Mutating a nanobody against an N-acetyltransferase domain-containing protein

The surface this nanobody covers on its target, an N-acetyltransferase domain-containing protein, takes in the N-terminal strand, nearby loops and parts of two helices. It mixes hydrophobic, polar and charged side chains.

Target sequence: MITYEIARNYDIEKIIEVFESSGIIRPTKEKERIRSMFENANLIYFAYNNGELIGLARCVTDFSYCCYLSDLAVKKEYQKQGVGKKLIEKVREHIGEKVSLILLAANSAMNYYPKIDFEKADNAFIIKRKS

Starting nanobody: EVQLVESGGGQVETGGSLRLSCQASGSLSSFFWMAWFRQRPGKEREFVATIVISGGRTTYGSSVKGRFTISRDNAKSTVYLQMNSLKPEDTAVYYCYAQGRGYVSWGQGTQVTVSS

This is the structural model for those sequences.
């Protein structure tokens, strides 16, 4: 049974397992950098299957205008089962209607987000991190 | 760390009101936001209301919007949940939650029972 919960603690080893299984590219070899990412985010939902961490949504938000969904990751064996959609639903309910939810999609997910109510933004610009 | 202690739960009839309190052992300014969650019998814990400590902006779950009000008193390091027009389906354990920098805190929960 899959449950969706506001974060209770940050088990960095299990978070790294989710990132690596999901195929999302994150700096999983830099454990302290992963820890810093989670410690400095302020809205995190986790998905569990019978106590096993299987998915996560990590956001940075002011709760007033914008919410950046930086990581949406689901372990490979649980993908395409609605876990990512449910995580996003939890985030959307929590931030309310007055806050934009913003993300950058991986190339492989460009067709996924429009199916769950995201509108493609033509006015986005990025200065990419170098590492 | 910072302790959270809920109070104000109890039994009340349908249509009644209760006010829950959540007292923090330290300043509320150490948190980004605080919230109430509840766990109804046989259900997973669900979002009820959030208050952002800086600026005081609030958000409510759809099942309680218009009936519940979250507020705070910084001087008393306390967050409140005013629950009006209570229904039997509001029967749950209510939990106070605080999101800090790199940590979270939960209270132990307080039981609210709404009788018909």
């Amino acid at each position: 049974m899959i449950t969706y919960e506001i974060a209770r603690n940050y088990d960095i080893e299990k978070i790294i397992e989710v990132f690596e299984s999901s195929g999302i590219i994150r700096p999983t070899k830099e454990k302290e950098r992963i820890r810093s990412m989670f410690e400095n985010a302020n809205l995190i939902y986790f998905a569990y299957n019978n106590g096993e961490l299987i998915g996560l949504a990590r956001c940075v938000t002011d709760f007033s205008y914008c919410c950046y969904l930086s990581d949406l990751a689901v372990k490979k064996e649980y993908q395409k089962q609605g876990v990512g959609k449910k995580l996003i639903e939890k985030v959307r309910e929590h931030i309310g209607e007055k806050v934009s939810l913003i993300l950058l999609a991986a190339n492989s997910a460009m067709n996924y987000y429009p199916k769950i109510d995201f509108e493609k933004a033509d006015n986005a610009f990025i200065i990419k991190r170098k590492s | 760390e910072v302790q959270l202690v809920e109070s104000g739960g109890g039994q009340v009839e349908t249509g009644g009101s209760l006010r829950l309190s959540c007292q923090a052992s330290g300043s509320l300014s150490s948190f980004f936001w605080m919230a109430w969650f509840r766990q109804r019998p046989g259900k997973e814990r669900e979002f009820v209301a959030t208050i952002v400590i800086s600026g005081g902006r609030t958000t409510y779950g759809s099942s309680v919007k218009g009936r519940f009000t979250i507020s705070r008193d910084n001087a008393k390091s306390t967050v409140y949940l005013q629950m009006n027009s209570l229904k039997p389906e509001d029967t749950a354990v209510y939990y106070c939650y605080a999101q800090g920098r790199g940590y979270v805190s939960w209270g132990q929960g307080t039981q609210v029972t709404v009788s018909s």

Nothing here is measured: the structures and outcomes are all computed predictions. Numbering runs sequentially along each chain, not by an antibody scheme. Each mutant is compared with the parent sequence, meaning the best design so far.

1. The R101K mutant's predicted engagement with the target remains steady. In this parent, CDR3's Arg101 only grazes target Glu39 and Asn40, and lysine does likewise. The charge is conserved and little contact is at stake, which may explain the tie. Arg101 stays.

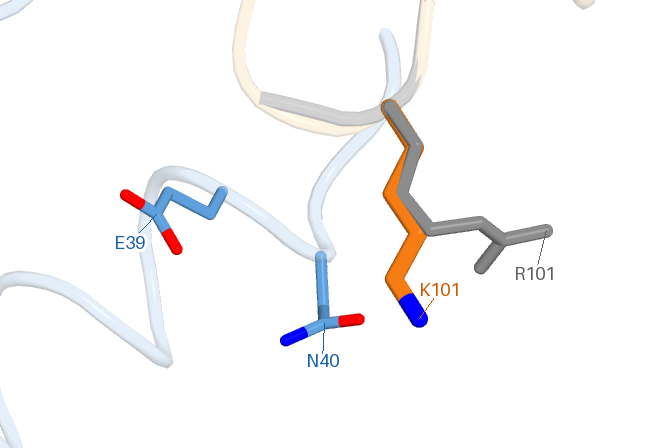
R101K beside target Glu39 and Asn40, with the old side chain gray, the new one orange and target residues blue. In every panel, a dashed line is a polar contact in that particular model; the text counts only contacts that most of the models share.

2. If G102D is made, the nanobody is expected to bind far worse. Gly102 in CDR3 shares a backbone-to-backbone hydrogen bond with target Glu39, while the mutant cannot be placed reliably on the target. Aspartate may strain the loop or repel that glutamate, though no dependable structure shows which. Gly102 stays.

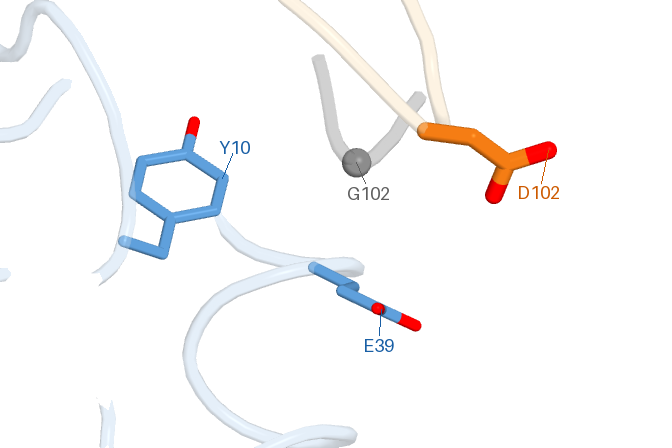
G102D laid onto the earlier design's pose, with target Tyr10 and Glu39.

3. With W33S in place, predicted binding is far weaker. Trp33 in CDR1 rests against target Ile6, Phe63 and His94 and hydrogen-bonds to the backbone of target Asn42. Serine gives no trustworthy binding arrangement, probably because it is much too small to bridge those separate parts of the surface. The parent sequence is kept.

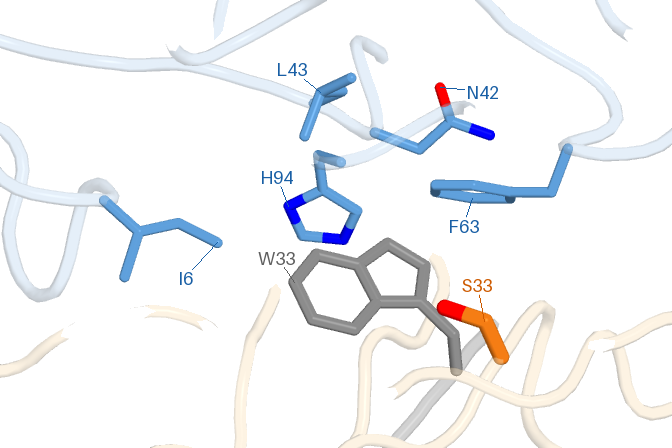
W33S among target Ile6, Asn42, Leu43, Phe63 and His94.

4. For R57V, the computed binding verdict is favorable. Arg57 in CDR2 lies against target Ser64, whereas valine only brushes that residue and neighboring Phe63. These contacts do not explain the gain, although a short side chain may cost less to immobilize than a long, flexible one. Val57 joins the parent sequence.

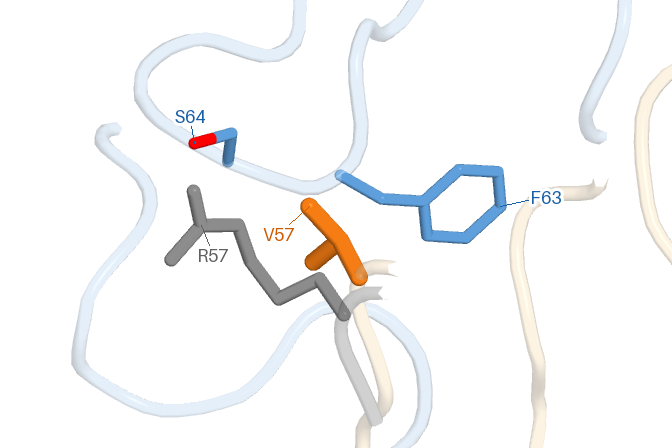
R57V next to target Phe63 and Ser64.

5. With V104G introduced, predicted affinity rises. Val104 in CDR3 leans on target Arg8, and glycine instead makes a backbone-to-backbone hydrogen bond with it. Removing the side chain plausibly lets the main chains approach.

Elsewhere, binder Val57 and Thr59 gain packing against target Ser64 and Phe63 respectively, and the backbone of binder Ser62 bonds to target Glu93. Binder Arg45 no longer sits near the like charge of target Arg8, though binder Gln99 loses its packing with target Asn42. Gly104 is carried forward.

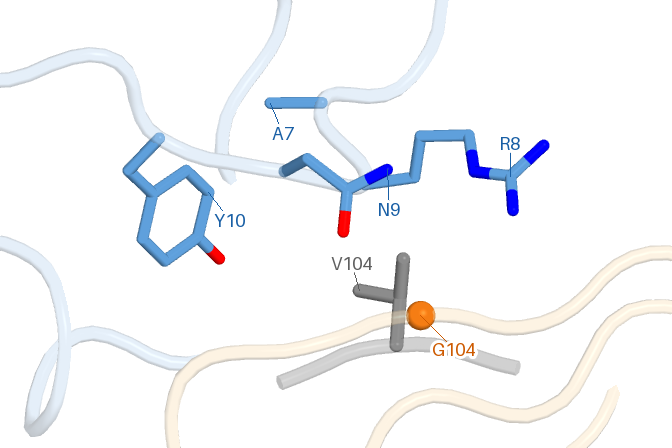
V104G alongside target Ala7, Arg8, Asn9 and Tyr10.

6. R101K, made on the updated parent sequence, leaves modelled engagement about level. Binder Arg101 now forms a salt bridge with target Glu39 and a hydrogen bond with target Asn40, while lysine simply rests against the glutamate. Keeping the positive charge may be enough to offset losing those specific bonds. Arginine is retained.

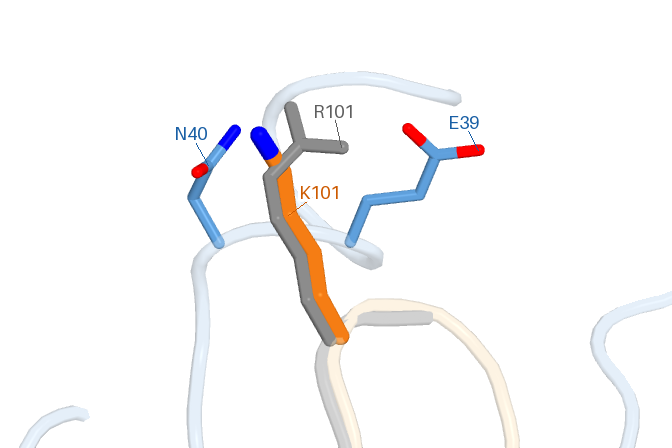
R101K with target Glu39 and Asn40.

7. If T59K is made, the nanobody is predicted to bind about equally well. Thr59 in CDR2 touches target Phe63 and Ile95 and bonds to the backbone of target His94. Lysine keeps both packing partners and bonds to their backbones instead, while binder Val57 loses its packing with target Ser64. The trade appears even, and Thr59 stays.

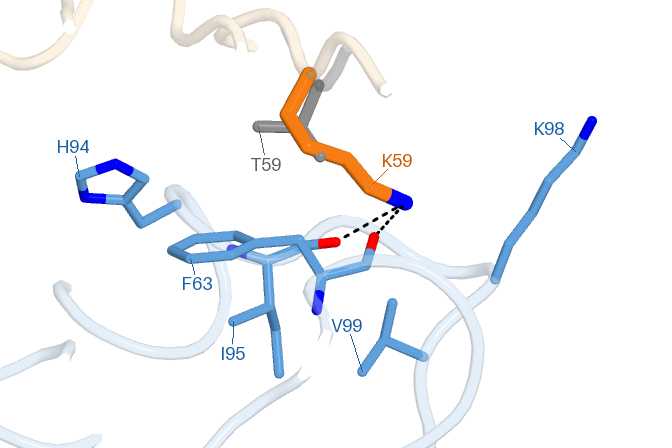
T59K amid target Phe63, His94, Ile95, Lys98 and Val99.

8. With T50I in place, expected binding is far worse. Thr50 in CDR2 hydrogen-bonds to target His94. Isoleucine has no hydroxyl for that job and sits against target Phe63. Binder Glu44 also loses its bond to the backbone of target Tyr4, and binder Val57 and Thr59 lose packing. Hydrophobic contact seems a poor substitute for the polar bond, and the mutation is dropped.

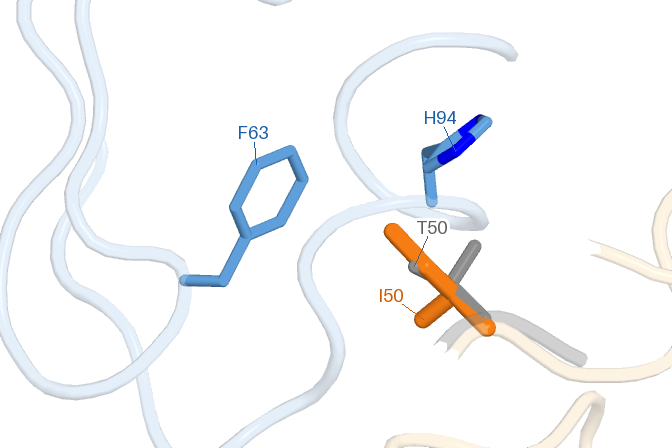
T50I near target Phe63 and His94.

9. Looking at R101G, the predicted verdict is strongly unfavorable. Glycine gives up the salt bridge to target Glu39 and the hydrogen bond to target Asn40, hardly reaching the glutamate at all. Binder Thr59 also slips off target Ile95. Unlike lysine, glycine removes the charge, and it may loosen CDR3 too. Arg101 remains.

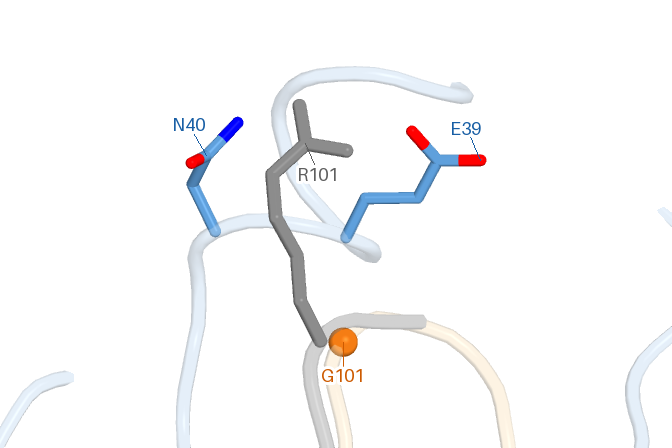
R101G beside target Glu39 and Asn40.

10. With T50L/R101Q introduced, computed affinity falls sharply. Binder Leu50 contacts target Phe63 and His94 but lacks threonine's hydrogen bond. Binder Gln101 still touches target Glu39 and bonds to target Asn40, but cannot form the salt bridge. Binder Thr59 loses its Phe63 packing and its bond to the target's His94 backbone. This mutant alone cannot divide the blame, and neither mutation is kept.

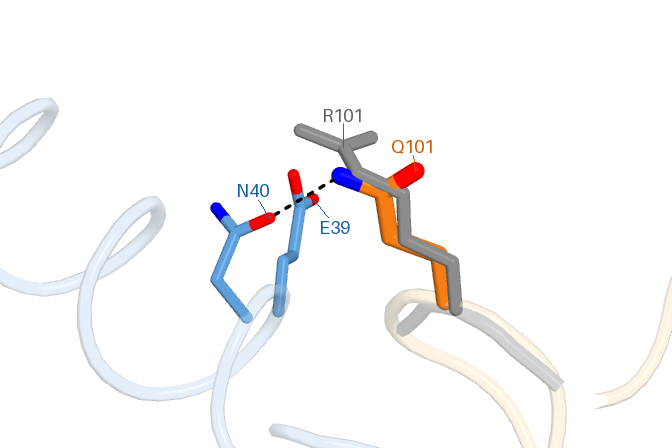
The R101Q mutation with target Glu39 and Asn40.

11. The T50L mutant's predicted engagement fades. Leucine trades the hydrogen bond to target His94 for contact with target Phe63. Binder Phe37 gains packing against that histidine, but binder Glu44 loses its bond to target Tyr4, and binder Thr59 comes off target Phe63 and Ile95. The drop is smaller than the double mutant's, suggesting that R101Q does harm of its own there. Thr50 stays.

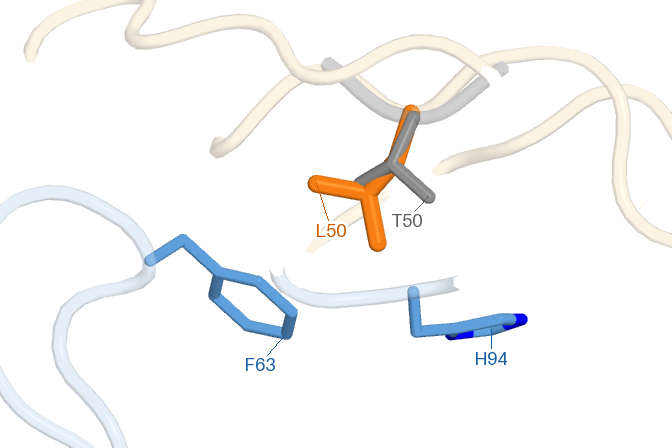
T50L near target Phe63 and His94.

12. If G104S is made, the nanobody is expected to bind worse. The backbone hydrogen bond to target Arg8 gives way to a glancing contact, and binder Thr59 loses its packing with target Phe63. Both serine and valine lack that bond, so the close approach may need glycine's size or backbone freedom. Gly104 is kept.

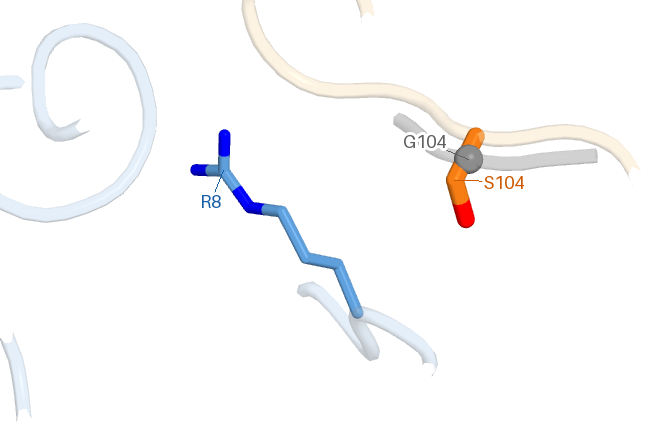
G104S next to target Arg8.

13. With R101N in place, modelled binding is much weaker. Asparagine touches target Glu39 but makes neither the salt bridge nor the bond to target Asn40, and binder Thr59 comes away from target Phe63. Taken with glycine, glutamine and lysine, this points to a preference for a long, positive side chain. The parent sequence stands.

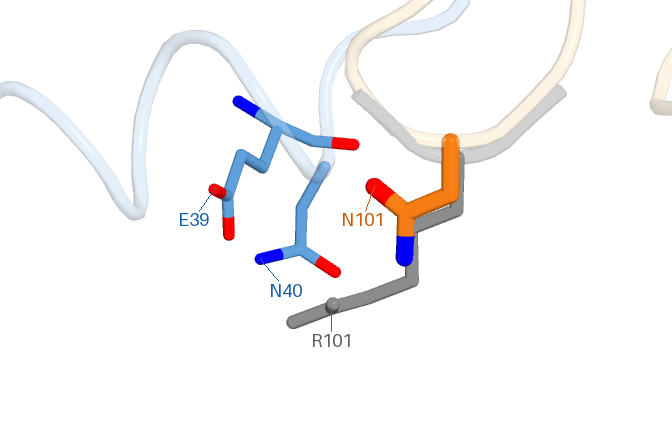
R101N facing target Glu39 and Asn40.

14. For Y97K, the computed verdict is heavily unfavorable. Tyr97 in CDR3 lies against target Ile6 and bonds to the backbone of target Ala7, and lysine keeps only the packing. Binder Tyr103 gains contact with target Arg8 and Tyr10, but binder Trp33, Val57 and Thr59 lose packing, and binder Arg45 again nears the positive target Arg8. Losing the rigid ring and its hydroxyl may shift the whole interface. Tyr97 stays.

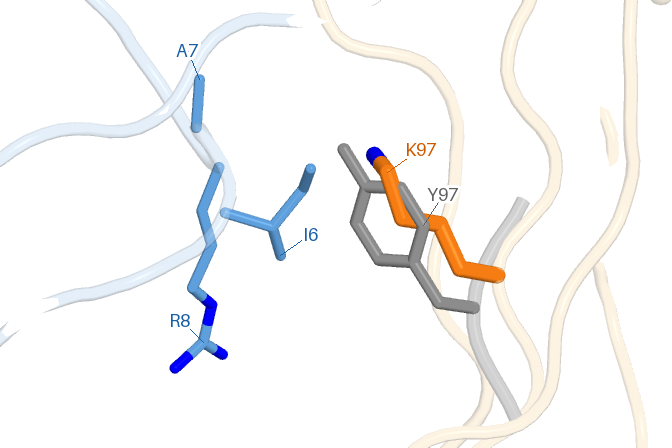
Y97K alongside target Ile6, Ala7 and Arg8.

15. With W33M introduced, predicted affinity drops steeply. Methionine still reaches target Phe63, but loses target Ile6 and His94 and the bond to target Asn42. Binder Thr59 also loses its packing. As with serine, the likely problem is the missing indole, whose broad face and hydrogen-bond donor a flexible hydrophobic chain cannot replace. Trp33 is retained.

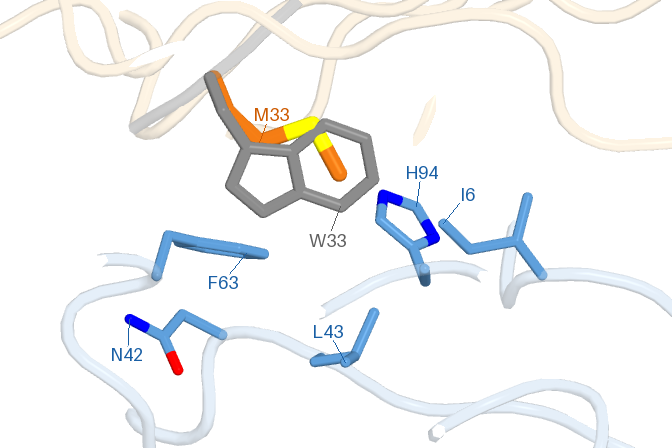
W33M among target Ile6, Asn42, Leu43, Phe63 and His94.

16. The F32W/T50N mutant's predicted engagement intensifies. In CDR1, Trp32 covers target Asn40 as well as the Asn42 that phenylalanine touches. In CDR2, Asn50 keeps a hydrogen bond to target His94 while packing against it and target Phe63, a combination that isoleucine and leucine cannot offer. Binder Gly104 gains further hydrogen bonding to target Arg8, while binder Thr59 and Trp106 lose packing with target Phe63 and Arg8 respectively. Neither mutation is tested alone, so the credit belongs to the pair, and both are kept.

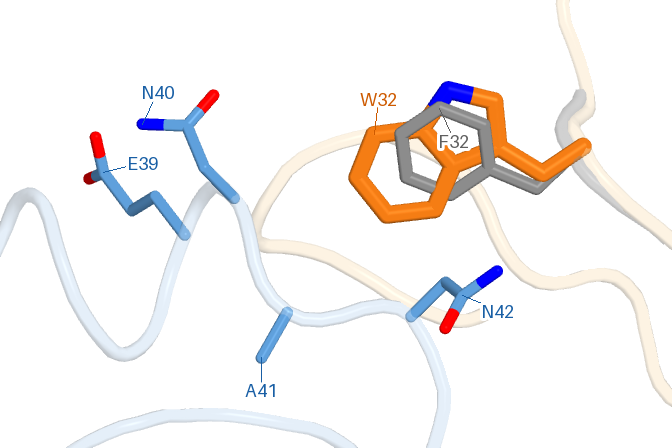
The F32W mutation with target Glu39, Asn40, Ala41 and Asn42.

The best design overall is F32W/T50N/R57V/V104G. It is predicted to bind far better than the starting nanobody, with a confidently modelled interface.

Final nanobody: EVQLVESGGGQVETGGSLRLSCQASGSLSSFWWMAWFRQRPGKEREFVANIVISGGVTTYGSSVKGRFTISRDNAKSTVYLQMNSLKPEDTAVYYCYAQGRGYGSWGQGTQVTVSS

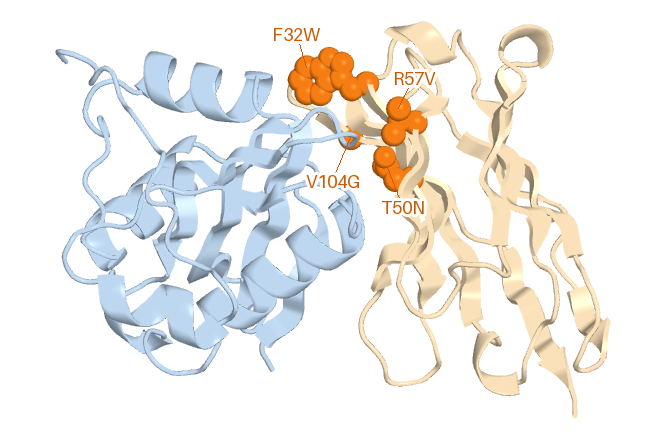
The whole final complex, with the target pale blue, the binder pale orange and side chains that differ from the start as orange spheres.

Against this target, the predictions favor aromatic residues that both pack and hydrogen-bond: binder Trp33 across target Ile6, Phe63 and His94, and binder Tyr97 at target Ile6 and Ala7. They also favor glycine at binder positions 102 and 104, where the backbone pairs with target Glu39 and Arg8, and arginine or lysine at 101, facing the same glutamate.

Binder position 50 does best with a compact polar residue that bonds to target His94, either threonine or, together with Trp32, asparagine. Valine is preferred to arginine at 57, and 59 accepts threonine or lysine. The binder's framework residues Phe37, Glu44, Phe47, Ser62 and Trp106 also make contacts, but their preferences are untested. The predictions argue against replacing the rings at 33 or 97 with nonaromatic side chains, adding side chains at 102 or 104, putting a purely aliphatic residue at 50, and neutralizing 101.